The target was muconolactone delta-isomerase from Sphingomonadaceae.

Target sequence: MDFMVEMEIGVPPDLDAETLADLTRRERERAVEIFEAGDFFQQVWVVPGQRSRIMICSAADAKELHETFQSLPAFPWCRFKVSPLIGQAPGAPICPVD

Starting nanobody, numbered sequentially along the chain: QVQLVEYGGGSVQAGGYLRLSCVASGSDVTIIFAGWYRQAPGKERELVASITDDDSTKYADSVKGRFTISRDNAKNTVYLQMNSLKPEDTAVYYCAAFINLEGAKKYWGQGTQVTVSS

All structures and binding outcomes here were predicted computationally, and none was measured.

## Trial 1

In F33L+A97T+E102L+G103T, the first change replaced binder Phe33 in CDR1, which lay against target Val32 and Phe35. In CDR3, Glu102 hydrogen-bonded through backbone to target Gln43 and Trp45, while Ala97 and Gly103 only grazed the target. In this variant, the predicted interaction was weakened. No reliable binding arrangement emerged, so the cause was unclear.

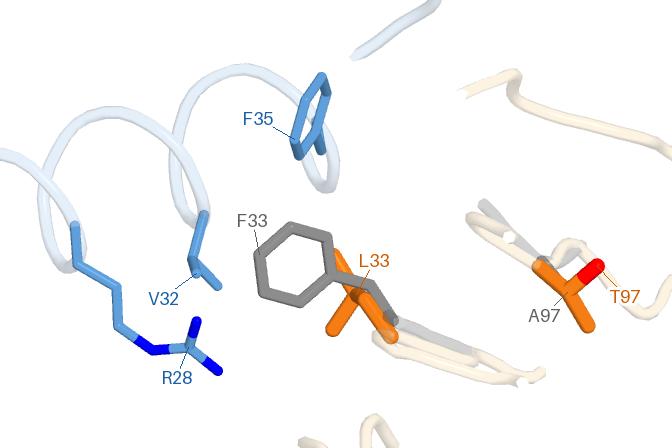
F33L and A97T near target Arg28, Val32 and Phe35, with old side chains gray, new ones orange and target residues blue. Each close-up shows one of several predicted models, with close polar atoms joined by dashes; the text goes by what most predictions agree on, which may be fewer bonds.

## Trial 2

S50F+F98V+A104Q+K105S altered CDR2 and CDR3. Binder Ser50 hydrogen-bonded to target Glu36, and Phe98 touched target Phe35, Phe41 and Val44. Ala104 paired its backbone with Val44, and Lys105 rested on target Gln43. Following these changes, the binder was predicted to bind more weakly. Its placement was uncertain, though losing the hydroxyl beside Glu36 may have contributed.

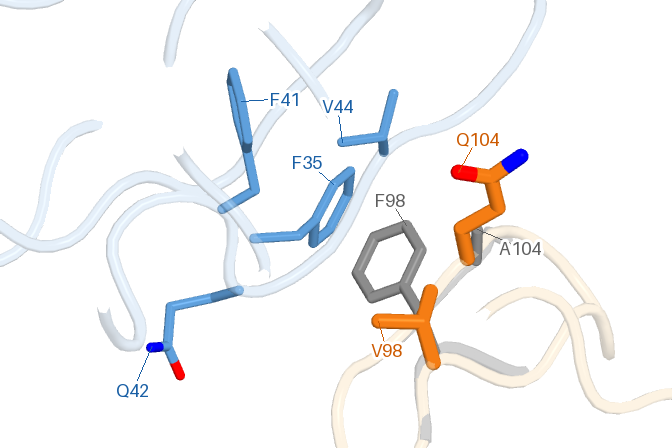
A104Q and F98V near target Phe35, Phe41 and Val44.

## Trial 3

D53E lengthened a CDR2 side chain that formed a salt bridge with target Arg28. According to the prediction, it made the binder worse at holding the target. Glu53 found no lasting partner, and binder Lys106 lost its packing against target Phe35. Since the charge was unchanged, the bridge probably depended on aspartate's shorter reach.

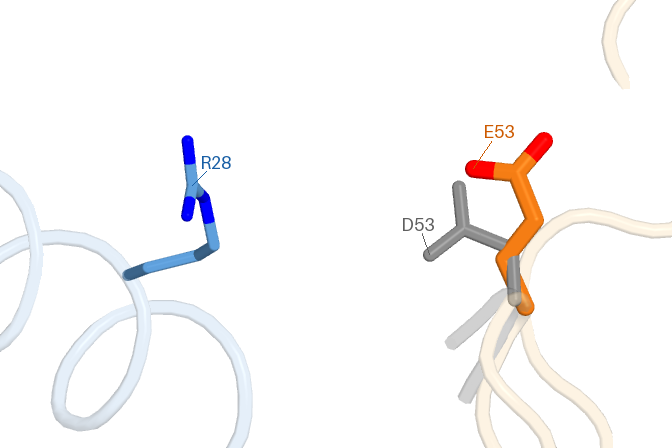
D53E near target Arg28.

## Trial 4

F33W+D54L+F98N+A104V replaced both binder phenylalanines on target Phe35, along with Asp54, which paired with target Arg28, and Ala104, beside target Val44. The modelled interaction was weakened, and the binder could not be placed with confidence. Removing a charge and putting polar asparagine against a hydrophobic patch were both plausible costs.

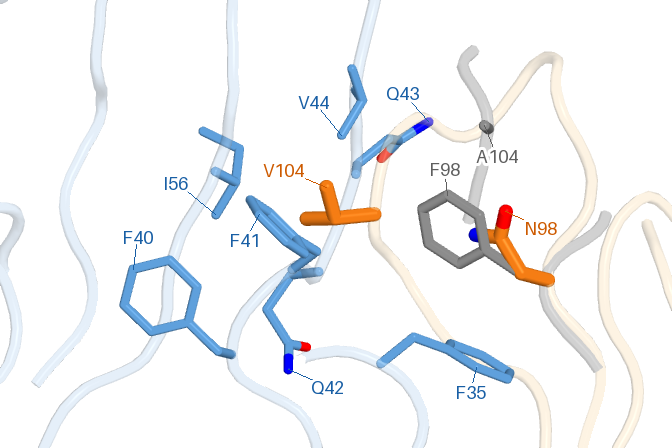
A104V and F98N, overlaid on the earlier design's pose, near target Phe35, Phe41 and Val44.

## Trial 5

S50K+A97I+F98L+G103N changed the binder's Ser50, bonded to target Glu36, and Phe98, on the hydrophobic patch, and enlarged the marginal contacts Ala97 and Gly103. Afterward, the binder was expected to bind far more weakly. No dependable complex was obtained. Lysine complemented Glu36 in charge but may have been too long for the serine's site.

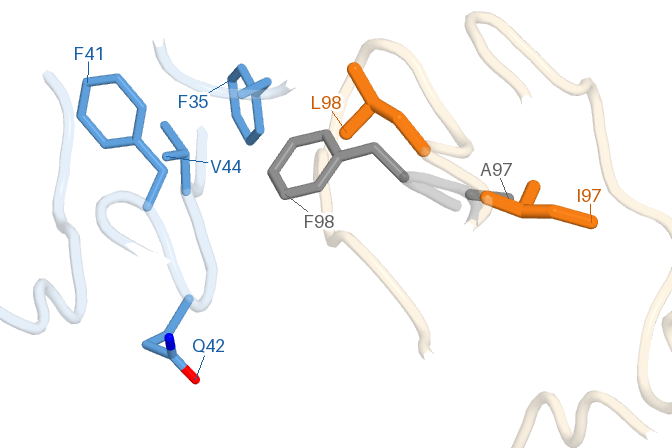
F98L and A97I near target Phe35, Phe41 and Val44.

## Trial 6

F98V alone removed the binder ring that touched target Phe35, Phe41 and Val44. According to the prediction, this made the binder no better or worse at holding the target, and the parent sequence was retained. Val98 reached only Phe35, and binder Phe33 lost contact with that residue. The ring thus seemed dispensable, and F98V alone was unlikely to explain trial 2.

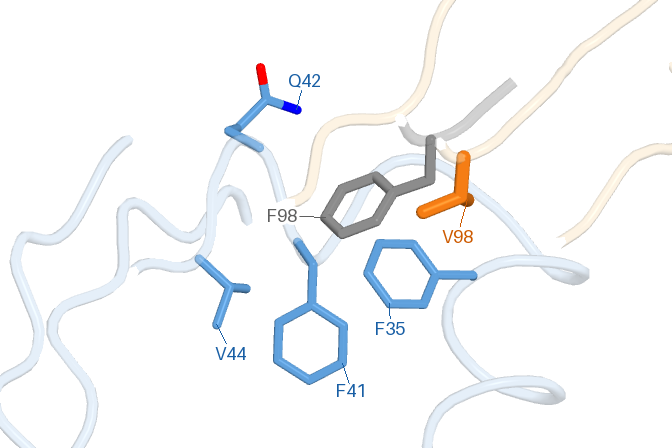
F98V near target Phe35, Phe41 and Val44.

## Trial 7

F33T+A34T+D53S+G103A replaced binder Phe33, on target Val32 and Phe35, and Asp53, paired with target Arg28. Ala34 and Gly103 had only brushed the target. In this variant, the computed interaction was weakened. The new contacts could not be established, but serine lacked the charge for a salt bridge, a possible cause.

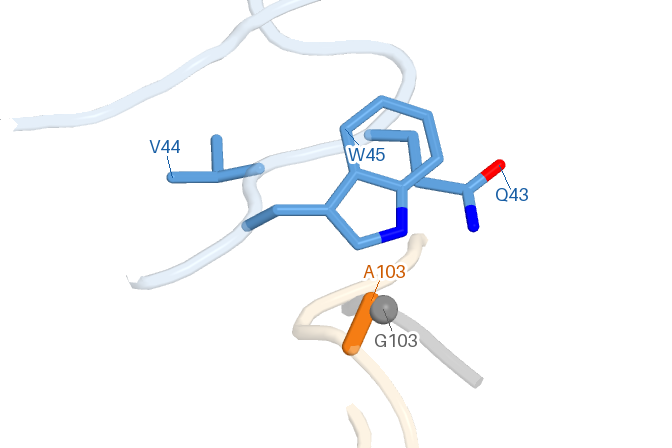
G103A near target Gln43, Val44 and Trp45.

## Trial 8

F98M+N100L+K105R+K106N remodelled CDR3. Binder Phe98 lay on the hydrophobic patch, Asn100 had no regular partner, and Lys105 touched target Gln43. Lys106 hydrogen-bonded to the backbone of target Phe35 and Gly38 and formed a salt bridge with Asp39. Following these changes, predicted binding was far weaker. The binding geometry was unresolved, although short, neutral asparagine seemed a poor substitute for Lys106.

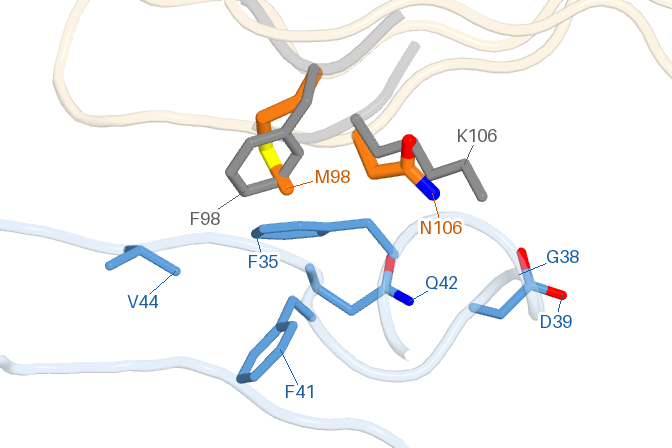
K106N and F98M near target Phe35, Gly38, Asp39 and Phe41.

## Trial 9

F33V shrank the CDR1 residue lying against target Val32 and Phe35. According to the prediction, it made the binder better at holding the target, and the variant became the parent sequence. Val33 kept the Phe35 contact and gave up Val32. A compact hydrophobic group perhaps fitted this helix more comfortably, though no added contact explained the gain.

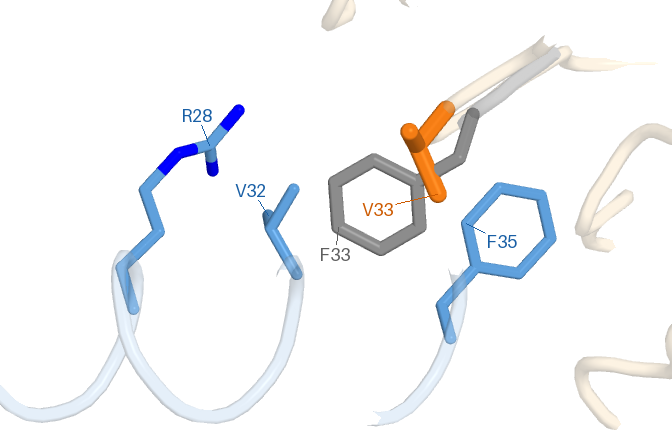
F33V near target Arg28, Val32 and Phe35.

## Trial 10

G103S added a small polar side chain where CDR3 skimmed target Gln43, Val44 and Trp45. In the G103S variant, the predicted interaction was strengthened, and the change was carried forward. Ser103 hydrogen-bonded to Gln43 and nestled against Gln43 and Trp45. It probably helped by adding these contacts with little bulk.

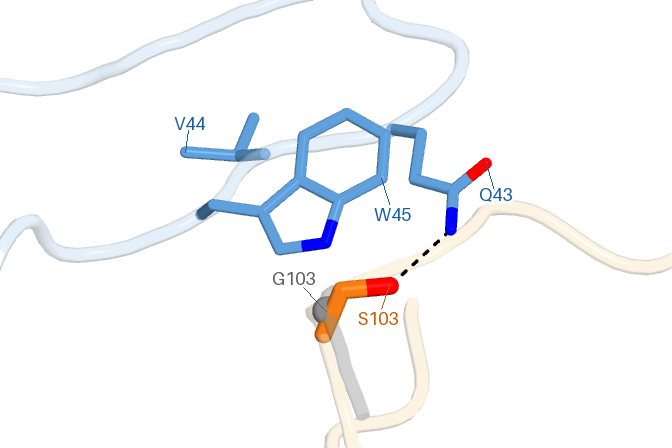
G103S near target Gln43, Val44 and Trp45.

## Trial 11

A104W enlarged the binder residue whose backbone paired with target Val44. Following A104W, the binder was predicted to bind far more weakly. The backbone hydrogen bond survived, and the indole gained no contacts. The contacts did not explain the loss, but a bulky ring may have been hard to accommodate beside the target strand.

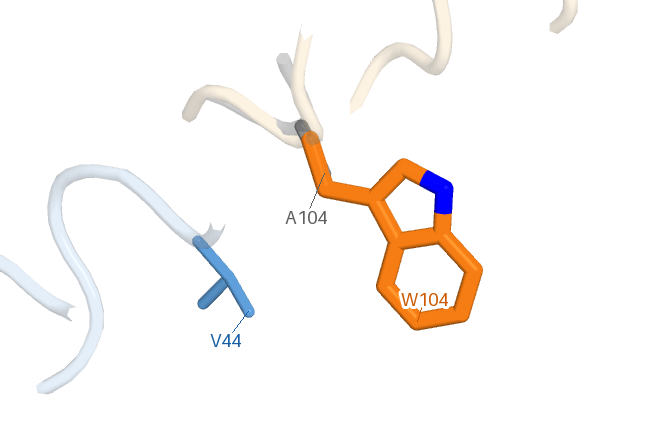
A104W near target Val44.

## Trial 12

D54N+E102Q+S103F+A104V changed binder Asp54, by then only grazing target Arg28, and Glu102, which no longer held a contact. It also replaced Ser103 and Ala104, bonded to target Gln43 and Val44 respectively. According to the prediction, these changes made the binder much worse at holding the target.

Phe103 still touched Gln43 and Trp45 but lost the hydrogen bond, while Val104 kept its backbone pairing. Binder Phe98 left Val44, and Lys106 lost a backbone bond to target Gln42. Added bulk may have disturbed the loop's fit along the strand.

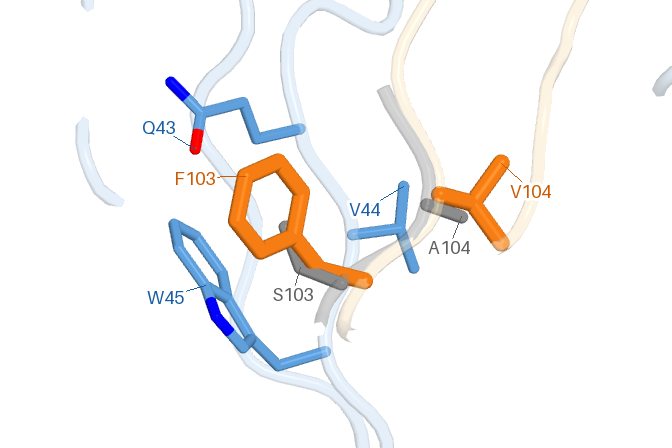
S103F and A104V near target Gln43, Val44 and Trp45.

## Trial 13

S103R put a long, positive side chain in place of the binder serine that touched target Gln43 and Trp45. In this variant, the modelled interaction was greatly weakened. Yet Arg103 kept both contacts, including the Gln43 hydrogen bond, and binder Asp54 regained its bridge to target Arg28. Contacts alone could not account for this outcome, which suggested that size or charge mattered at position 103.

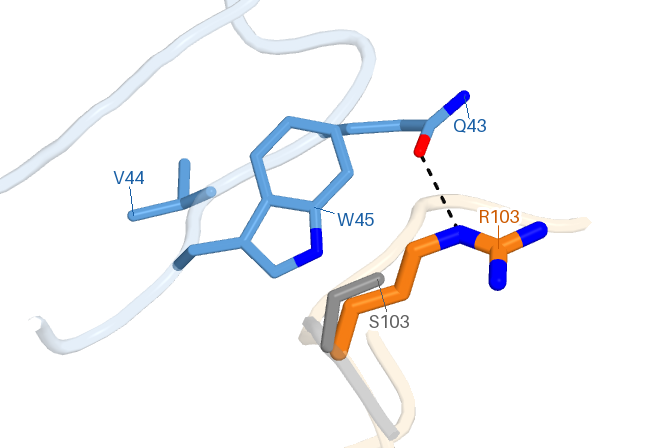
S103R near target Gln43, Val44 and Trp45.

## Trial 14

K58R+F98M+K105R+K106R replaced binder Phe98 on the hydrophobic patch and the lysines facing target Glu36, Gln43 and Asp39, respectively. Following these changes, the binder was predicted to bind more strongly, and it became the parent sequence.

Arg58 kept the salt bridge to Glu36, Met98 touched only target Phe35, and Arg105 stayed on Gln43. Arg106 preserved the lysine's interactions and added packing against target Gln42, while binder Asp54 again paired with target Arg28. Arginine's broad charged group may have suited these polar sites, but no single change could be credited. The shared F98M and K105R now looked less likely to have caused the loss in trial 8, although the parent sequence differed.

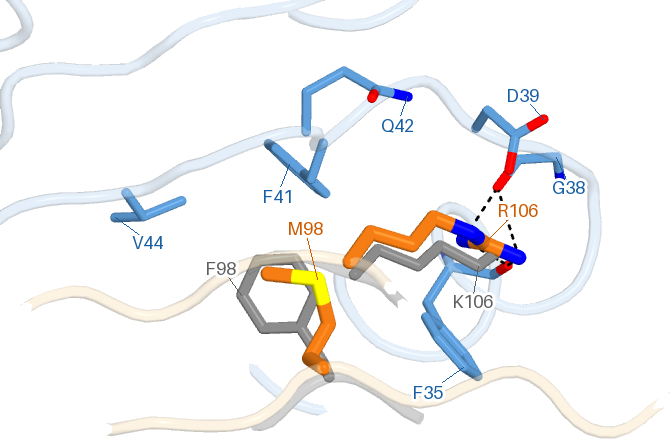
K106R and F98M near target Phe35, Gly38, Asp39 and Gln42.

## Trial 15

D54E+R58N+A97L+E102Q altered the binder's salt bridges from Asp54 to target Arg28 and from Arg58 to target Glu36. Ala97 and Glu102 made only glancing contacts. According to the prediction, the changes made the binder worse at holding the target.

Glu54 disengaged, and Asn58 offered Glu36 a neutral hydrogen bond. Leu97 and Gln102 remained peripheral, while Met98 gained contact with target Phe41. The loss of charge pairing was a plausible cause.

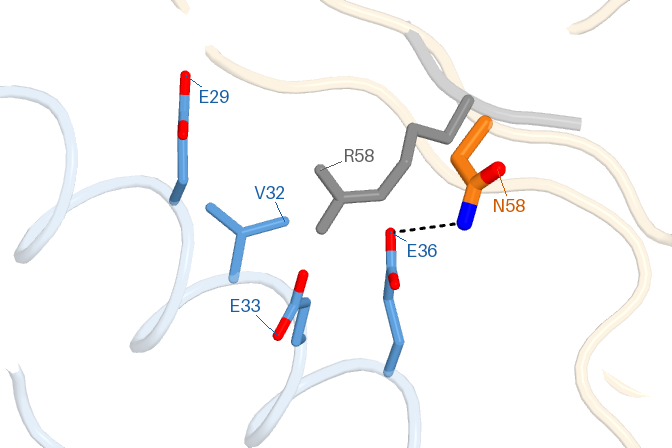
R58N near target Val32, Glu33 and Glu36.

## Trial 16

D54E+S56I+L101D+E102G changed binder Asp54, paired with target Arg28, and Glu102, which brushed target Trp45. Ser56 and Leu101 had no consistent partners. In this variant, the predicted interaction was strengthened, and all four changes were kept.

None of the new residues held a stable contact, although binder Arg58 now also packed against target Glu36. The gain may have been indirect, perhaps through loop shape. The Asp54 bridge appeared expendable, which pointed toward R58N as a likelier cost in trial 15.

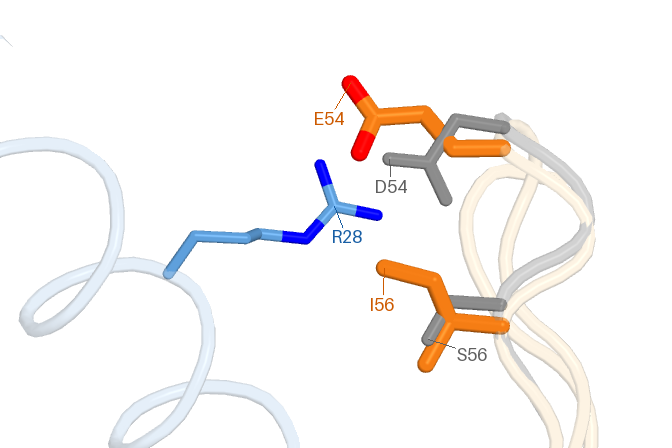
D54E and S56I with target Arg28.

## What the predictions favored

The best design came from trial 16 and carried F33V+D54E+S56I+K58R+F98M+L101D+E102G+G103S+K105R+K106R. It was predicted to bind far better than the starting nanobody, with a confidently modelled interface.

Final sequence: QVQLVEYGGGSVQAGGYLRLSCVASGSDVTIIVAGWYRQAPGKERELVASITDEDITRYADSVKGRFTISRDNAKNTVYLQMNSLKPEDTAVYYCAAMINDGSARRYWGQGTQVTVSS

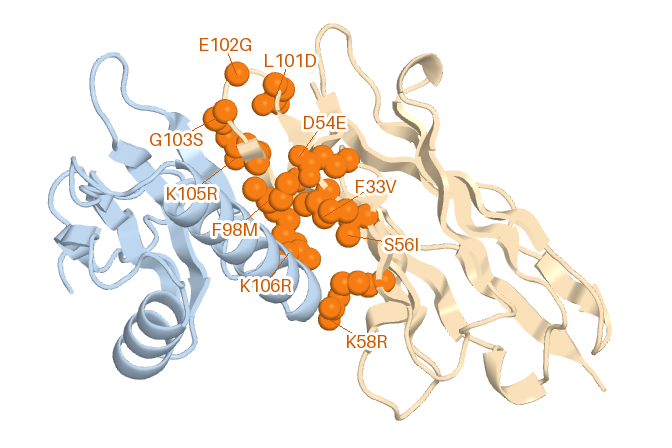
The final complex, with the target pale blue, the binder pale orange and side chains differing from the start as orange spheres.

Against the target helix, the predictions favored modest hydrophobic side chains on Phe35, supplied by binder Val33 and Met98, and a short acid, Asp53, opposite target Arg28. Target Glu36 was held by binder Ser50 and positively charged Arg58, supported by framework Tyr37 and Leu47. At target Asp39, the favored arrangement was a long, positive residue at binder position 106, accompanied by Trp108.

Along the target strand from Gln42 to Trp45, the predictions favored backbone pairing and small side chains, with binder Ser103 bonding to Gln43, Ala104 lying beside Val44, and Arg105 also engaging Gln43. The clearest things to avoid were large residues at binder positions 103 and 104 and a longer acid at 53. Removing the positive charge at 58 or 106 also looked unfavorable, though it was tried only alongside other changes.